Client: The target is a polymerase nucleotidyl transferase domain-containing protein, possibly just one domain of it. Its sequence is: MDKEGLRQFKGEVSKGHDISKLILFGSTARGRYNKESDVDLILVGNEFKDKSILKRPVDFYLEWNLDMPVDFICFTPEEFEEKSKHIGIVSEALKEGIEI

My starting antibody Fv is: VH: EVQLQESGPSLVKPSQTLSLTCSVTGDSIHIYAWSWIRKFPGNKLEYMGYILGKIGPIYHPSLKSRISITRDTSKNQHYLQLSSVTTEDTATYYCANINRAYWGEGTLVTVSA VL: DIVLTQSPATLSVTPGDSVSLSCRASQSEDDFKHWYQQKSHESPRLLIKYTSTRLSGIPSRFSGSGSGTDFTLSINSVETEDFGMYFCQQRVRGQLTFGGGTKLEIK

Where is the site?

Consultant: It centres on the target's helix around V58 to E63 and the following loop, W64 to P69, flanked by K15, G16, D38 and D71. Binder residues carry H: or L: for heavy or light chain, target residues have no prefix, and numbering is sequential along each chain. All structures and binding outcomes here come from computed models and their interface ratings, not from measurement.

Client: What does H:R100N do in CDR-H3?

Consultant: Predicted affinity falls. The arginine hydrogen-bonds to the backbone of N65. Asparagine may be too short to do so, though the variant has no reliable pose to confirm that.

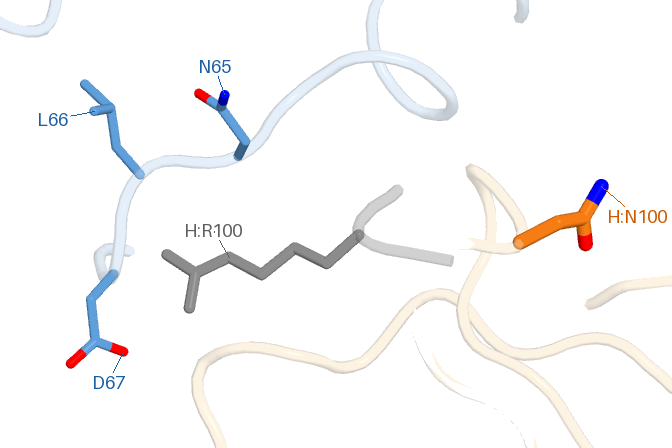
H:R100N overlaid on the earlier pose near N65, L66 and D67, with the old side chain gray, the new orange and target residues blue. Only one of the repeated predictions is pictured each time, with dashes for its possible hydrogen bonds; the description keeps to bonds found in a majority of the models.

Client: And next door, H:N99L?

Consultant: A large predicted loss. The asparagine hydrogen-bonds to the backbone of Y61, L62 and W64. Leucine has no polar group and may fit this spot poorly, but its placement is uncertain.

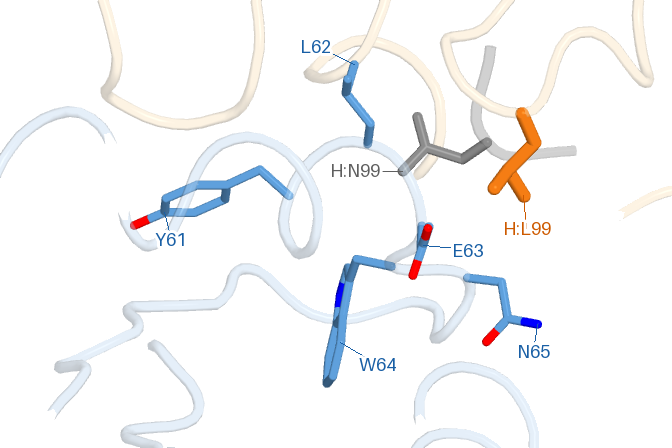
H:N99L overlaid on the earlier pose, beside Y61 through N65.

Client: How about H:I31A in CDR-H1?

Consultant: It comes out behind in the prediction. Isoleucine rests against M68 and P69, a hydrophobic patch that alanine probably cannot cover. No dependable pose emerges.

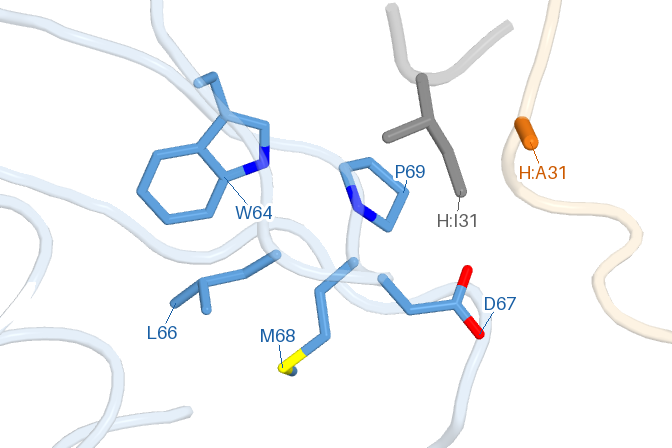
H:I31A overlaid on the earlier pose, near M68 and P69.

Client: What about L:V92K in CDR-L3?

Consultant: Predicted affinity rises, and this becomes the reference, the best design so far. Neither valine nor lysine makes a steady target contact. Elsewhere, L:Y50 gains packing against E12 and K15, and the L:G94 backbone hydrogen-bonds to D59, while L:R91 leaves L62. Positive charge might suit this acidic site, but the effect looks indirect.

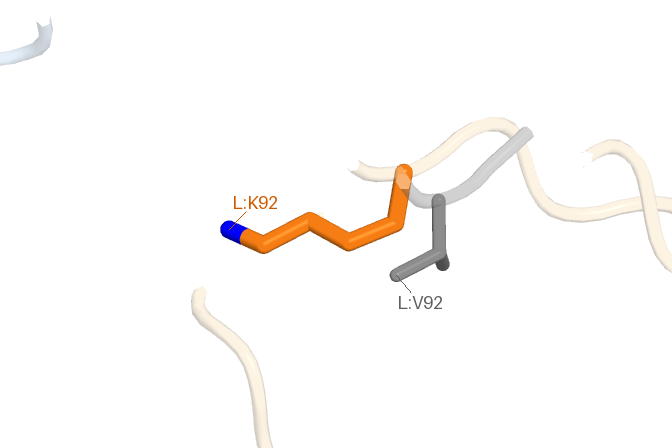
L:V92K, with no target residue close enough to draw.

Client: On that reference, what does H:I98W do in CDR-H3?

Consultant: The modelled interface deteriorates sharply. Isoleucine sits against L62, and tryptophan's double ring is presumably too bulky there. Without a trustworthy pose, crowding is only an inference.

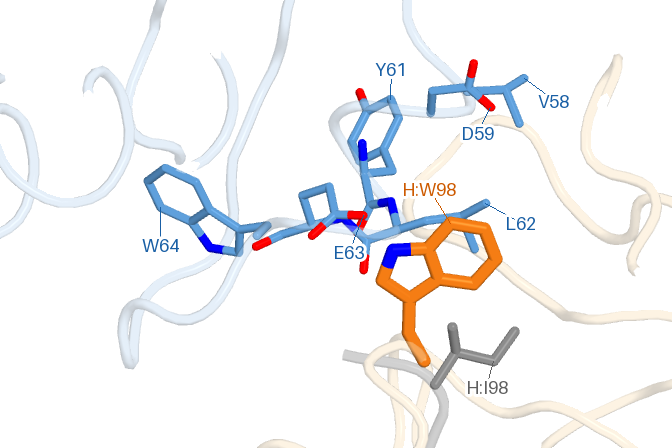
H:I98W overlaid on the earlier pose, near L62 and E63.

Client: And L:Y50D in CDR-L2?

Consultant: Predicted affinity falls steeply. The tyrosine lies against E12, K15 and G16 and hydrogen-bonds to E63. Aspartate removes the ring and would put negative charge near those glutamates. Either could matter, and the pose is unresolved.

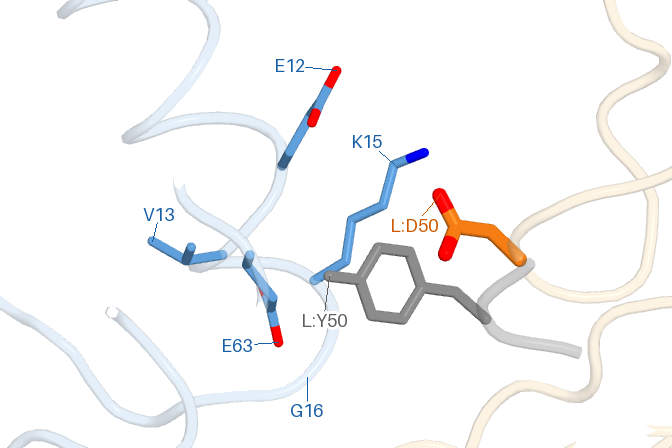
L:Y50D with E12, V13, K15, G16 and E63.

Client: Back in CDR-H1, what about H:I31L?

Consultant: A predicted loss. Leucine keeps P69 but gives up M68, and a salt bridge from L:K49 to E63 also disappears. The two side chains are equal in size, so shape seems to count.

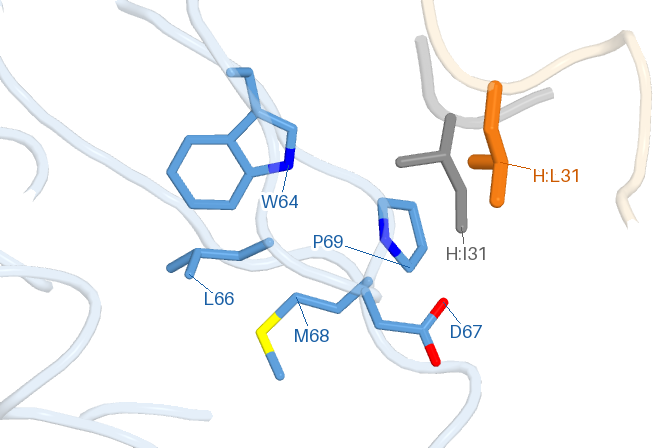
H:I31L beside M68 and P69.

Client: How does L:R91S fare in CDR-L3?

Consultant: It falls behind the reference in the prediction. Arginine forms a salt bridge with E63, whereas short, neutral serine only grazes D59 and L62. The L:K49 bridge goes too, so E63 loses positive partners, a likely cause.

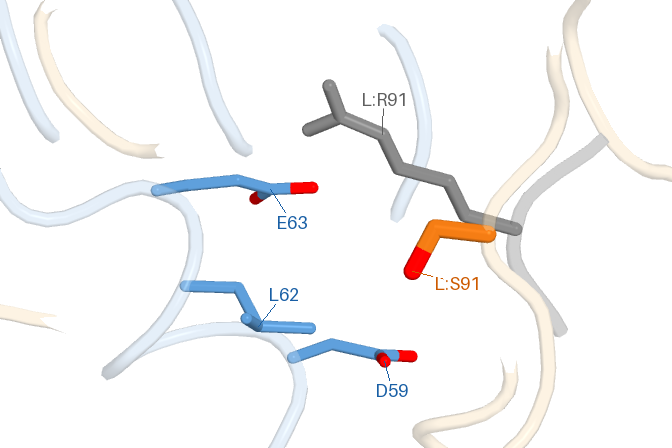
L:R91S with D59, L62 and E63.

Client: What does H:N99P do?

Consultant: The modelled interface improves, making this the reference, with L:V92K retained. Proline gives up asparagine's backbone hydrogen bonds and nestles against E63. H:A33 now meets L62 as H:I98 leaves it, H:Y32 bonds to the D67 backbone, and H:R100 trades its hydrogen bond for packing against N65. So asparagine's bonds are dispensable, and proline's compact, rigid ring may shape CDR-H3 in a way leucine cannot.

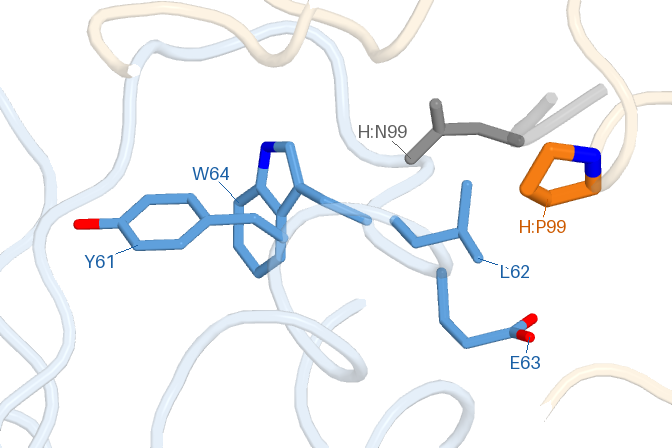
H:N99P beside Y61, L62, E63 and W64.

Client: And H:G56R in CDR-H2?

Consultant: It lands far behind in the prediction. The glycine has no steady target contact and the variant no convincing pose, so contacts offer no explanation. The loop may need glycine's backbone freedom.

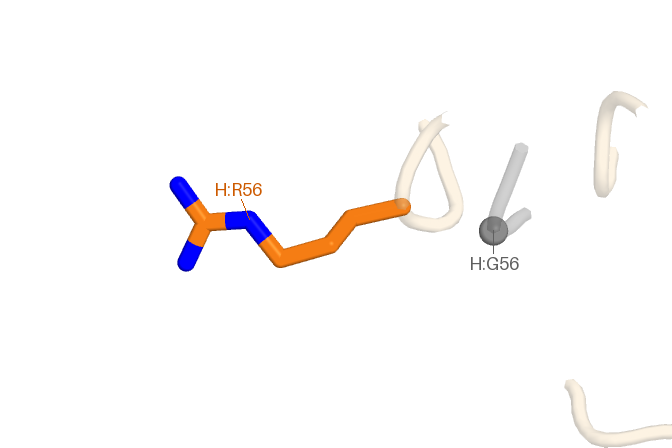
H:G56R, with no target residue within drawing range.

Client: What about H:G53H in the same loop?

Consultant: A predicted gain, carried forward in the reference with L:V92K and H:N99P. Where glycine has no steady contact, histidine hydrogen-bonds to D38 and leans on P69. Its polar ring appears to suit an acid beside a nonpolar surface. H:Y32 also shifts its hydrogen bond from the backbone of D67 to the side chain, and H:P99 takes over its contact with W64.

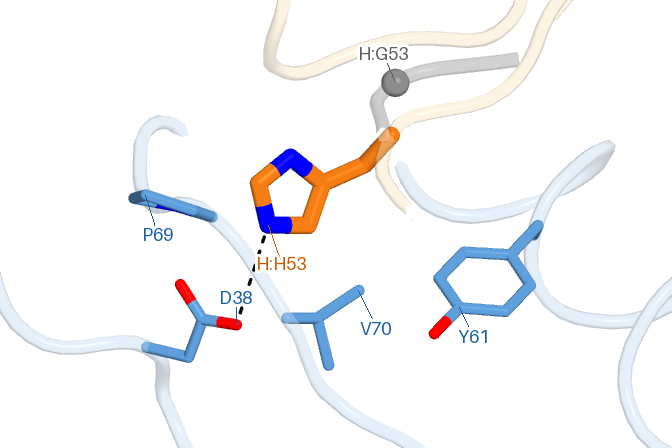
H:G53H with D38, Y61, P69 and V70.

Client: How does H:I31T compare with that reference?

Consultant: Predicted affinity drops. Threonine branches like isoleucine but is smaller and polar, and it keeps P69 without M68. New contacts elsewhere, including an H:R100 salt bridge to D67, do not compensate. As with leucine, losing M68 is the likely cost.

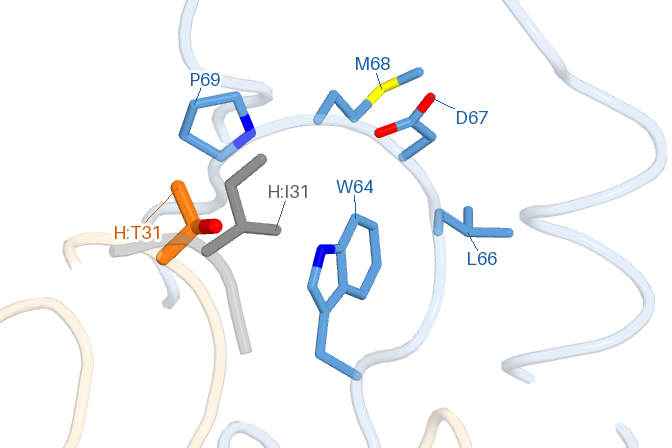
H:I31T near M68 and P69.

Client: What does L:R91S do in this background?

Consultant: This time the predicted loss is large. The salt bridge gives way to a glancing contact with E63. H:Y32 also loses its D67 bond, and H:P99 slips off W64 and N65, suggesting that the arginine helps seat both chains.

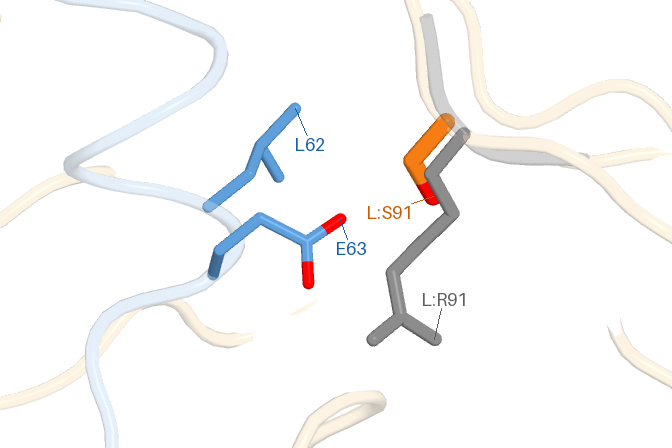
L:R91S beside L62 and E63.

Client: And H:G56R on this reference?

Consultant: The modelled interface again deteriorates badly. The arginine finds no steady partner, while H:H53 loses P69, H:Y32 its D67 bond and L:Y50 its packing against E63. That fits a disturbed loop without proving it.

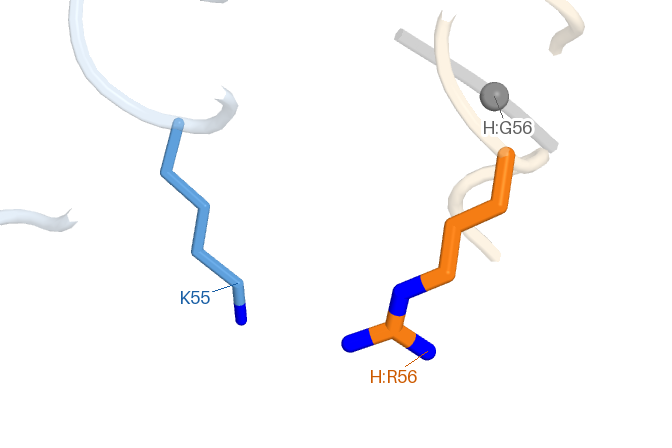
H:G56R near the target's K55, with the old binder overlaid on the new pose.

Client: What about H:L52F, also in CDR-H2?

Consultant: It comes out behind in the prediction. Leucine contacts V58 and Y61, but phenylalanine keeps only Y61. Neighbouring H:H53 loses D38 and P69, so the larger ring may displace the loop.

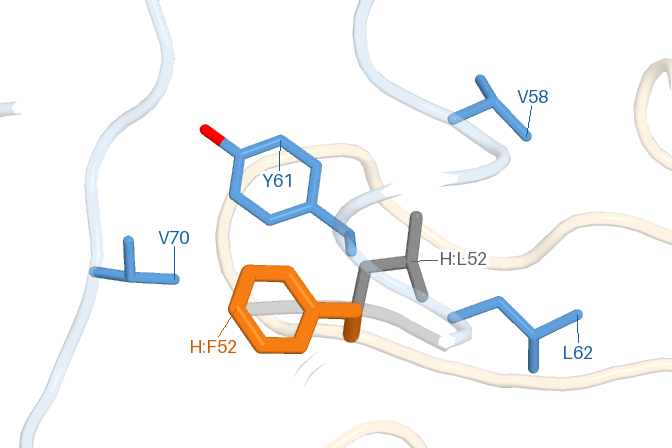
H:L52F with V58, Y61, L62 and V70.

Client: And L:D30S in CDR-L1?

Consultant: Predicted affinity falls. Aspartate just brushes K15 and G16, and serine only G16. A weak attraction to K15 may be lost, but such faint contacts hardly explain the result. Farther off, H:H53 loses D38 and H:Y50 leaves V58.

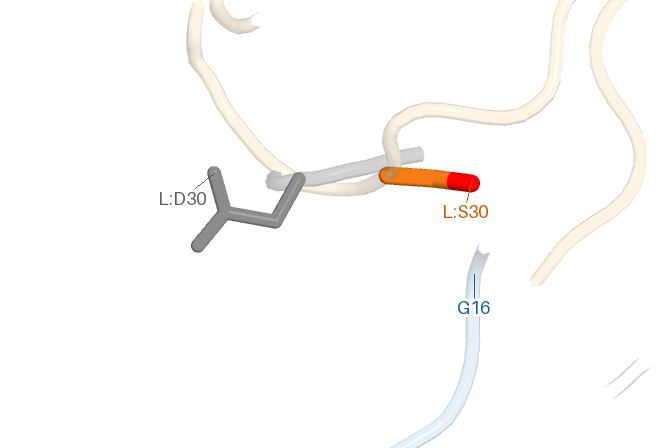
L:D30S beside G16.

Client: Which design is best overall?

Consultant: The one carrying H:G53H/H:N99P/L:V92K, which is far ahead of the start in the prediction and has a confidently modelled interface. Here L:K92 does reach the target, hydrogen-bonding to the G16 backbone and lying against H17. The sequence is: VH: EVQLQESGPSLVKPSQTLSLTCSVTGDSIHIYAWSWIRKFPGNKLEYMGYILHKIGPIYHPSLKSRISITRDTSKNQHYLQLSSVTTEDTATYYCANIPRAYWGEGTLVTVSA VL: DIVLTQSPATLSVTPGDSVSLSCRASQSEDDFKHWYQQKSHESPRLLIKYTSTRLSGIPSRFSGSGSGTDFTLSINSVETEDFGMYFCQQRKRGQLTFGGGTKLEIK

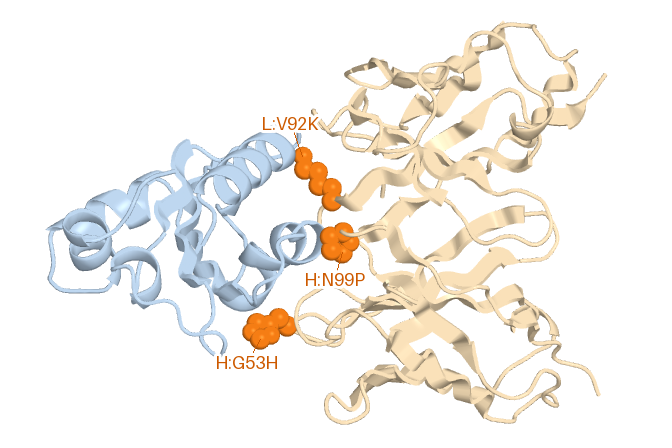
The final complex, with the target pale blue, the binder pale orange and side chains that differ from the start as orange spheres.

Client: So what does this target want from a binder?

Consultant: The predictions favor well-fitted hydrophobic side chains bordered by partners for the target's acids. That means isoleucine at H:31 over M68 and P69, leucine at H:52 against V58 and Y61, and proline at H:99 along E63 to N65. Around E63 they favor arginine at L:91 and tyrosine at L:50, and for D38, histidine at H:53. H:K54 also pairs with D38 and D71, though no trial tests it. Lysine at L:92, arginine at H:100 and aspartate at L:30 each beat the alternative tried.

They disfavor large aromatics at H:52 or H:98, leucine at H:99, a smaller or differently branched side chain at H:31, an acid at L:50, removing the charge at L:91, and arginine in place of glycine at H:56.